# Substitutions in a minibinder against a PadR-family protein

The target is the transcription regulator PadR N-terminal domain-containing protein from Chloroflexota.

Target sequence: MPRHKRGWSIEGGHRREKRRTPLTVALVEPALLFLINKKERHGYALITALKELGITSIHPSVVYRTLRHMEALGWIDSEWDTENVQGPPRKVFKLSEQGKAAHQTWQEELAKAQKSIHILLEPASEK

Starting binder sequence: HSELEKLEEEFEKLEEELEEFFEELEELEEKWSKVYKDKKKNDNSEAEKLLENLTKEMKEIDKEMDKVLDEMDKVEEEYDKVEEEMENQ

Structure prediction before any mutation:
Amino acid sequence: MPRHKRGWSIEGGHRREKRRTPLTVALVEPALLFLINKKERHGYALITALKELGITSIHPSVVYRTLRHMEALGWIDSEWDTENVQGPPRKVFKLSEQGKAAHQTWQEELAKAQKSIHILLEPASEK
Amino acid sequence: HSELEKLEEEFEKLEEELEEFFEELEELEEKWSKVYKDKKKNDNSEAEKLLENLTKEMKEIDKEMDKVLDEMDKVEEEYDKVEEEMENQ
């Protein structure tokens, strides 16, 4: 399913709905940076790791398009791992210097978001 | 009908193409693993060459997937542009 920005459809009454980017989709980029920063991974391993982080119901195209976007920005590099004794050759991703900086920036932004989310969910200690 | 509906259909076709490439890649990986097991039992140059060819096929599929992913980005950009034009009317 393609991701459409906020909008609506005139056709099909039960399909008339405003769509928003789910929070989980918004977390894909920072989650991928986090995972690749921990170790080099191929695309399937990243999809599995996202599910383990609770980022589920994400079409593989979203993950791969995000990886290509990050590669185009120079944040990650890819290469074929043909000497893996554990299985067939696979394309693996690793952080560049720019990617490490992007990861750090995302960590700071997530920390700010965490404070905001805490207030939204349990404001008693933040009056 | 609208241009938005045509773009949605094109995007869905591209998703289907991508899924087909994932399946093909999985099949190549399985074949690679089978050949690798046979090579460990009978070390010969024929098996090694087959592994190299399978790896080349995997890389070609990856390049085709890259083309599909690029096209999906273009369709999404066009979708956003059309949506903005409709909002400005």

Every structure and effect on binding described here is a computer prediction, not a measurement.

1. Glu29→Gln, in the binder's first helix, is predicted to be neutral. Glutamate rests on the target's loop residue Pro88 and forms a salt bridge with its Arg90. Glutamine keeps the proline contact and hydrogen-bonds to the backbone of target Pro89, which may compensate for the lost charge pair. The starting design remains the reference.

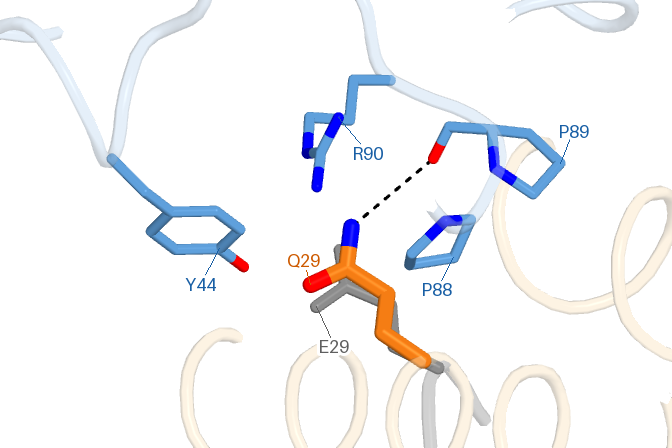
Glu29→Gln beside target Pro88, Pro89 and Arg90, with the old side chain gray, the new one orange and target residues blue, as in all close-ups. Dashes in these pictures mark polar contacts in a single prediction; the text goes by what most predictions agree on, which may be fewer bonds.

2. With Glu29→Asp, predicted affinity falls. Aspartate still reaches target Pro88 and Arg90, but the binder shifts, and its Met58 and Asp66 lose packing against target Trp80 and Arg68, respectively. The shorter side chain may preserve its salt bridge at the expense of the fit elsewhere.

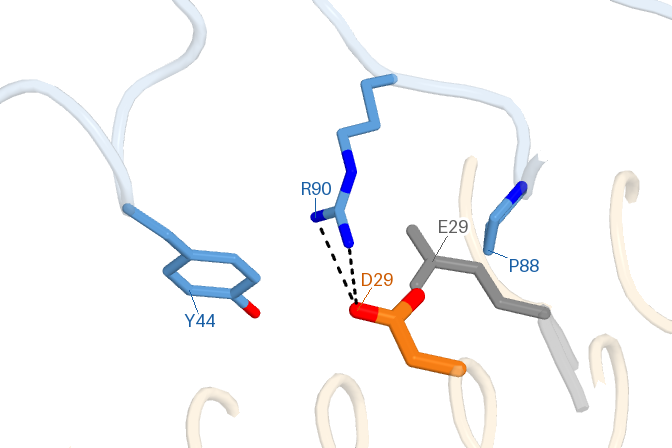
Glu29→Asp with target Tyr44, Pro88 and Arg90.

3. Glu12→Arg + Lys59→Ala is predicted to be severely damaging. Binder position 12 has no stable contact either way. In the second helix, Ala59 still meets target Trp80, but neighbouring Met58 no longer does. Reduced cover of the tryptophan is a plausible cause, although the two substitutions cannot be separated.

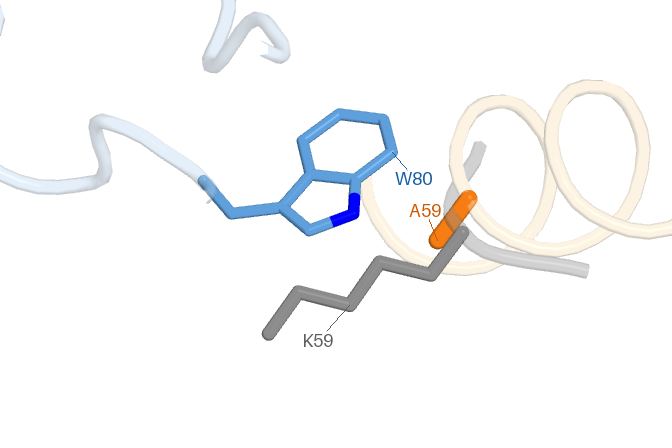
Lys59→Ala with target Trp80.

4. The Leu69→Tyr mutant is inferior by the score. In the binder's second helix, leucine nestles against the target's helical residues Tyr64, Arg65 and Arg68. Tyrosine also reaches target Ser61, but binder Leu18 and Met72 lose their hold on that serine. The ring seems too bulky to fit without displacing its neighbours.

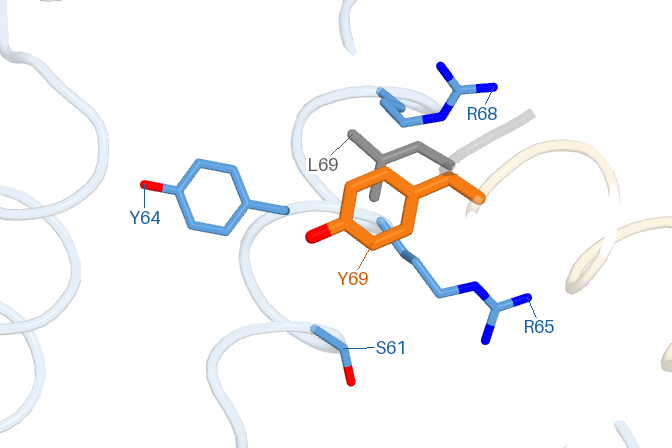
Leu69→Tyr with target Ser61, Tyr64, Arg65 and Arg68.

5. Glu8→Ala + Asp66→Asn is predicted to be tolerated. Binder Ala8 only grazes the target, while Asn66 replaces a salt bridge to target Arg68 with a hydrogen bond. A neutral polar partner appears sufficient here. The starting design is still the best so far.

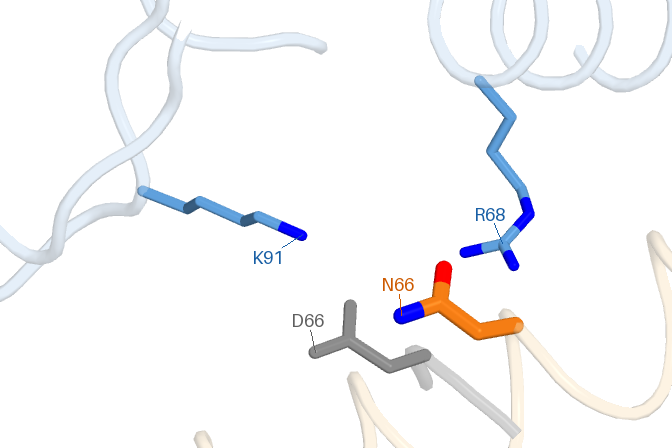
Asp66→Asn with target Arg68 and Lys91.

6. Glu15→Val leaves predicted affinity essentially unchanged. This first-helix glutamate only brushes target His59 and Ser61, and valine brushes the histidine alone. Neither side chain appears to contribute much, and the mutant is set aside.

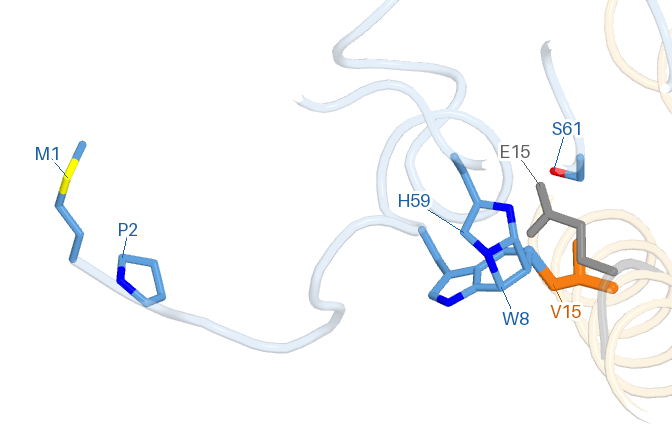
Glu15→Val with target His59 and Ser61.

7. Leu18→Phe is predicted to be advantageous. From the first helix, leucine reaches only target Ser61, whereas phenylalanine also lies against Pro60 and Tyr64, whose rings suit an aromatic partner. As the pose adjusts, binder Phe22 gains target Tyr44 and Ile47, and binder Glu26 gains Tyr44. This broader nonpolar contact probably outweighs some packing lost along the second helix. The mutant becomes the best design so far.

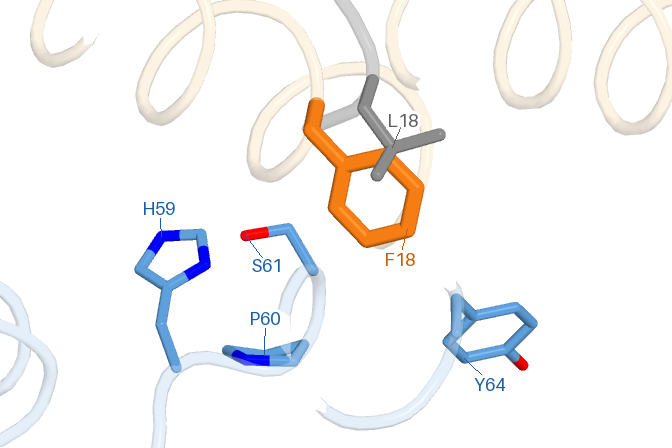
Leu18→Phe with target Pro60, Ser61 and Tyr64.

8. Phe18→Pro + Met58→Leu makes the binder much less likely to bind, by the model. Leu58 preserves methionine's contact with target Pro89, but binder Pro18 keeps only target Ser61, giving up Pro60 and Tyr64. Proline also disrupts helical hydrogen bonding, making it the likelier cause.

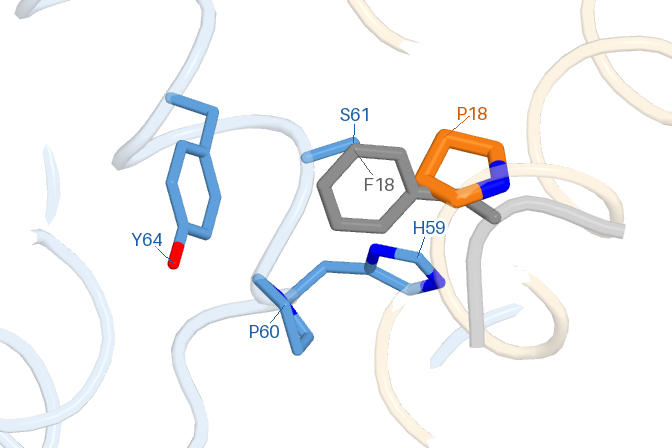
Phe18→Pro with target Pro60, Ser61 and Tyr64.

9. Met72→Leu + Asp73→Glu, in the second helix, is predicted to be neutral. Leucine touches target Ser61 and Arg65 more lightly than methionine does, and glutamate pairs with target Arg68 but lets go of Arg65. A new backbone hydrogen bond from binder Glu15 to target His59 may offset these losses. Neither substitution is kept.

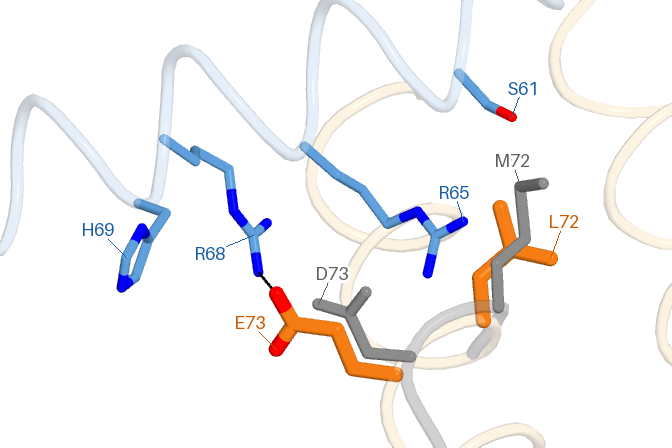
Met72→Leu + Asp73→Glu with target Ser61, Arg65 and Arg68.

10. By the score, Met58→Ile + Asp62→Ser is level with the best design so far. Isoleucine adds target Trp80 to methionine's contact with Pro89. Serine stays against Trp80 but forfeits aspartate's salt bridge to target Lys91. Extra packing may balance the lost charge pair, and the pair is not retained.

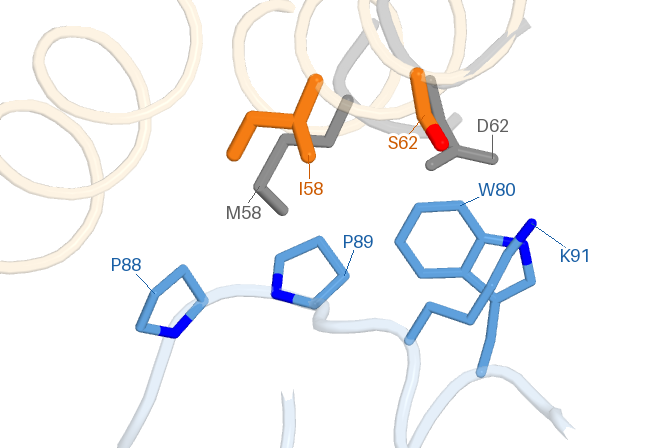
Met58→Ile + Asp62→Ser with target Trp80, Pro89 and Lys91.

11. Phe11→Tyr is predicted to be tolerated. The first-helix phenylalanine leans on target Arg65, and tyrosine hydrogen-bonds to it without moving the binder. Such a bond may gain little over bonding to water. Phenylalanine stays.

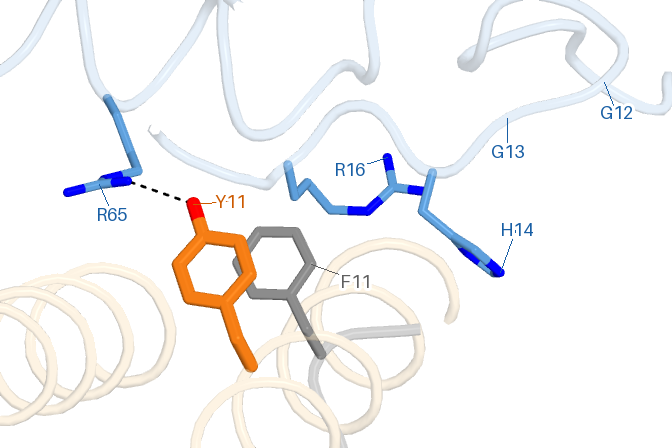
Phe11→Tyr with target Arg65.

12. Predicted affinity falls steeply with Leu69→Phe + Asp73→Gly. Phenylalanine retains target Arg65 and Arg68 but loses leucine's contacts with Ser61 and Tyr64. Glycine removes the salt bridges to both arginines and may also loosen the binder's helix. Either substitution could be responsible.

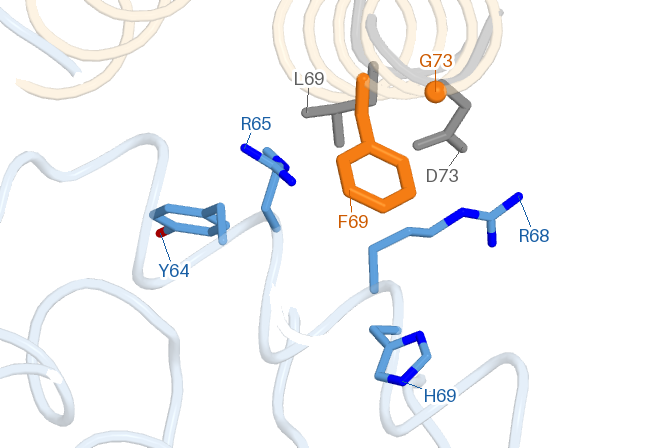
Leu69→Phe + Asp73→Gly with target Tyr64, Arg65 and Arg68, the old binder overlaid on the new pose.

13. Met58→Asp + Asp73→Glu is predicted to be deleterious. Binder Asp58 trades packing on target Pro89 for a salt bridge with Arg90, while binder Glu73 again keeps only target Arg68. Since Glu73 appears in the neutral mutant 9, suspicion falls on placing a charge at the otherwise nonpolar position 58.

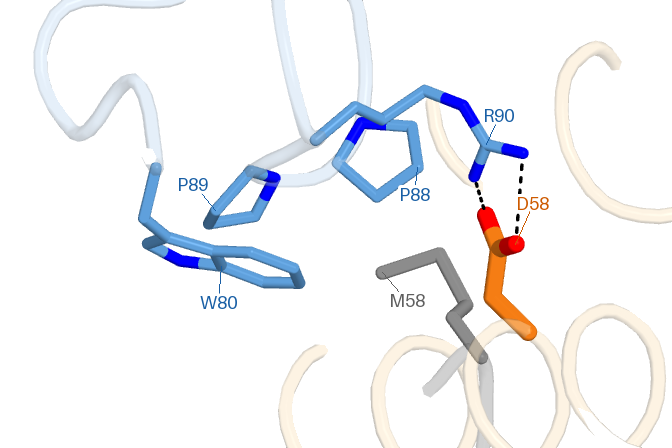
Met58→Asp with target Trp80, Pro89 and Arg90.

14. The Glu12→Lys + Leu69→Arg mutant is far inferior by the score. Binder position 12 remains out of contact. Arg69 still meets target Tyr64 and Arg65, but brings positive charge close to target Arg68 and Lys91. Repulsion is a likely explanation, though removing an acid at position 12 could also matter against this basic surface.

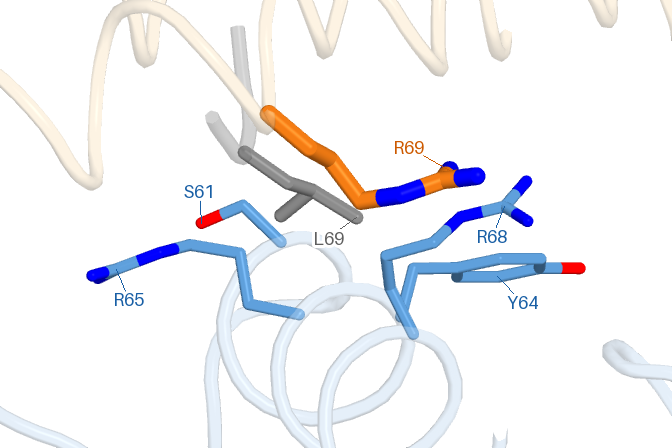
Leu69→Arg with target Ser61, Tyr64, Arg65 and Arg68.

15. With Glu15→Gln + Met72→Leu, predicted affinity rises. Where glutamate simply rests on target His59, glutamine adds a backbone hydrogen bond to it and a hydrogen bond to target Ser61. Binder Leu72 keeps target Arg65 but releases Ser61. The new bonds offer a plausible explanation, although Gln15 is not tested alone. Both substitutions enter the best design so far.

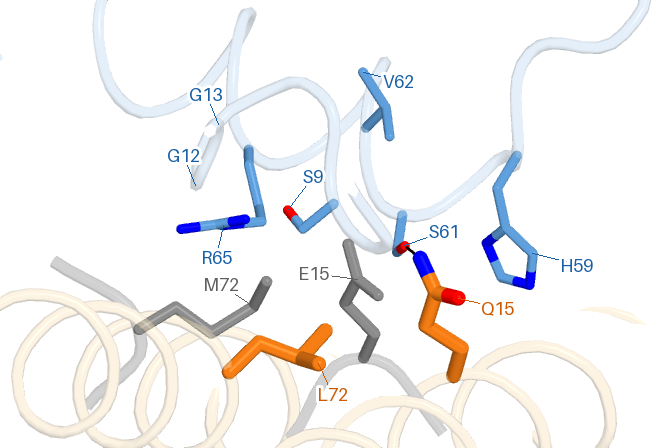
Glu15→Gln + Met72→Leu with target His59, Ser61 and Arg65.

16. Glu29→Gln + Lys59→Phe is predicted to be beneficial. Glutamine again exchanges its salt bridge with target Arg90 for a hydrogen bond to the Pro89 backbone, and binder Glu26 now pairs with Arg90. Phenylalanine takes over lysine's contact with target Trp80, offering an aromatic surface and removing a positive charge. Gln29 alone is neutral in mutant 1, which points toward Phe59 or the combination, though the background differs. Both are carried forward.

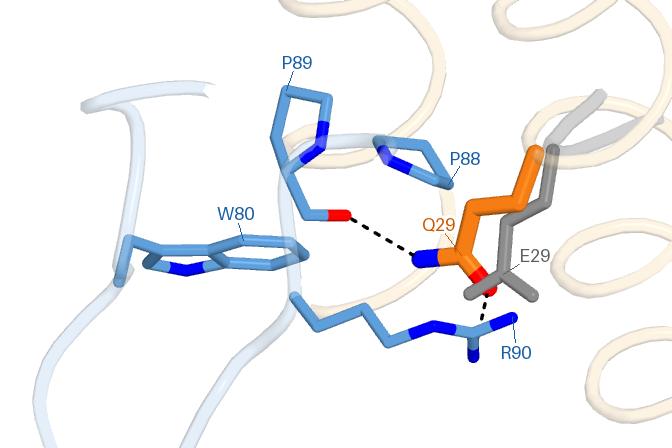
Glu29→Gln with target Pro88, Pro89 and Arg90.

17. Glu26→Phe + Glu76→Ile is about as likely to bind as the best design so far, by the model. The binder gives up salt bridges to target Arg90 and Arg65. However, Phe26 stays against target Tyr44, and Ile76 lies on target Glu11 and Arg65. Added packing near the target's N-terminus may compensate. The glutamates are retained.

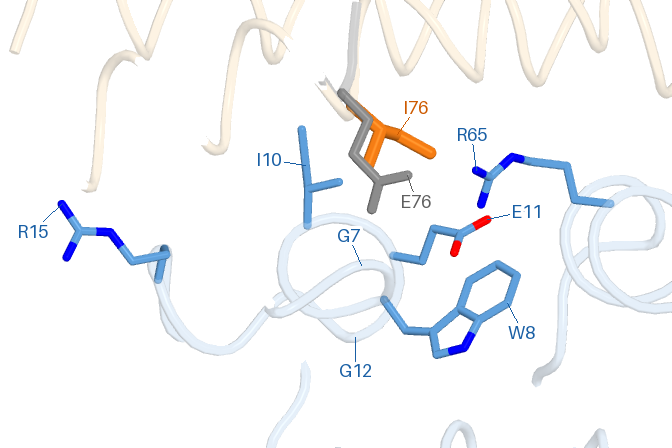
Glu76→Ile with target Ile10, Glu11 and Arg65.

18. Leu69→Phe + Asp80→Asn is predicted to be strongly deleterious. Binder position 80 has no stable contact before or after, and Phe69 touches the same target residues as leucine, so local contacts do not explain the result. The pose shifts, however, separating binder Gln15 from target His59 and binder Phe22 from target Ile47. As with Tyr69, a bulky ring may be unseating the first helix.

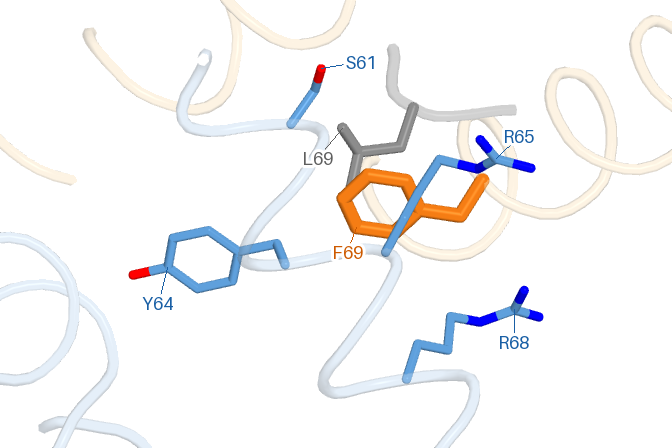
Leu69→Phe with target Ser61, Tyr64, Arg65 and Arg68.

19. Glu8→Ala + Phe11→Tyr produces no clear change in predicted affinity. Binder position 8 stays clear of the target, and Tyr11 turns a glancing contact with target Arg65 into a hydrogen bond, again without evident benefit. Neither is adopted.

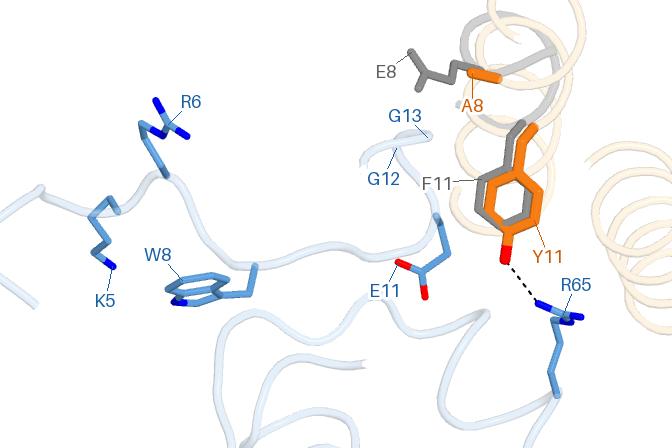
Glu8→Ala + Phe11→Tyr with target Trp8, Glu11 and Arg65.

The best design overall is mutant 16, carrying Glu15→Gln + Leu18→Phe + Glu29→Gln + Lys59→Phe + Met72→Leu. It is far superior to the starting design by the score, and its interface is modelled with confidence.

Final binder sequence: HSELEKLEEEFEKLQEEFEEFFEELEELQEKWSKVYKDKKKNDNSEAEKLLENLTKEMFEIDKEMDKVLDELDKVEEEYDKVEEEMENQ

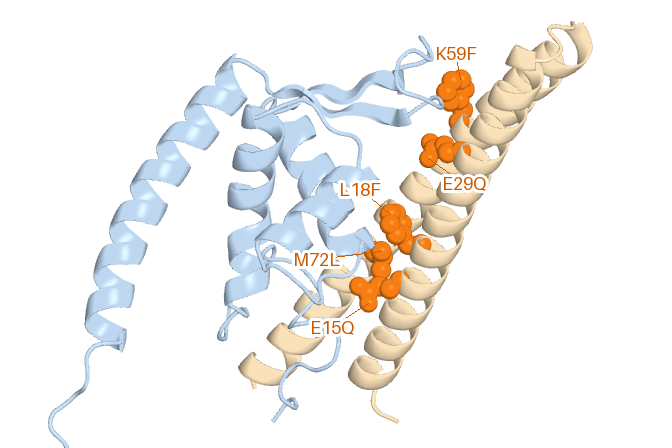
The final complex, with the target pale blue, the binder pale orange and side chains that differ from the start as orange spheres.

Against this target, the predictions favor aromatic residues at binder positions 18 and 22, covering the target's Pro60, Tyr64, Tyr44 and Ile47, beside a hydrogen-bonding Gln15 at target His59 and Ser61. They also favor nonpolar cover for target Trp80 and the Gly87–Pro89 loop, supplied by binder Trp32, Met58 and Phe59, with glutamine or glutamate rather than aspartate at position 29.

Binder position 69 is best left as leucine, since every mutant with an aromatic residue or arginine there is predicted to bind less well. Around it, binder Asp66, Asp70, Asp73 and Glu76 complement target Arg65 and Arg68, although some individual salt bridges appear replaceable. Judging partly from paired substitutions, the predictions also argue against proline or glycine in the contacting helices, aspartate at 58, alanine at 59 and added positive charge facing this basic surface.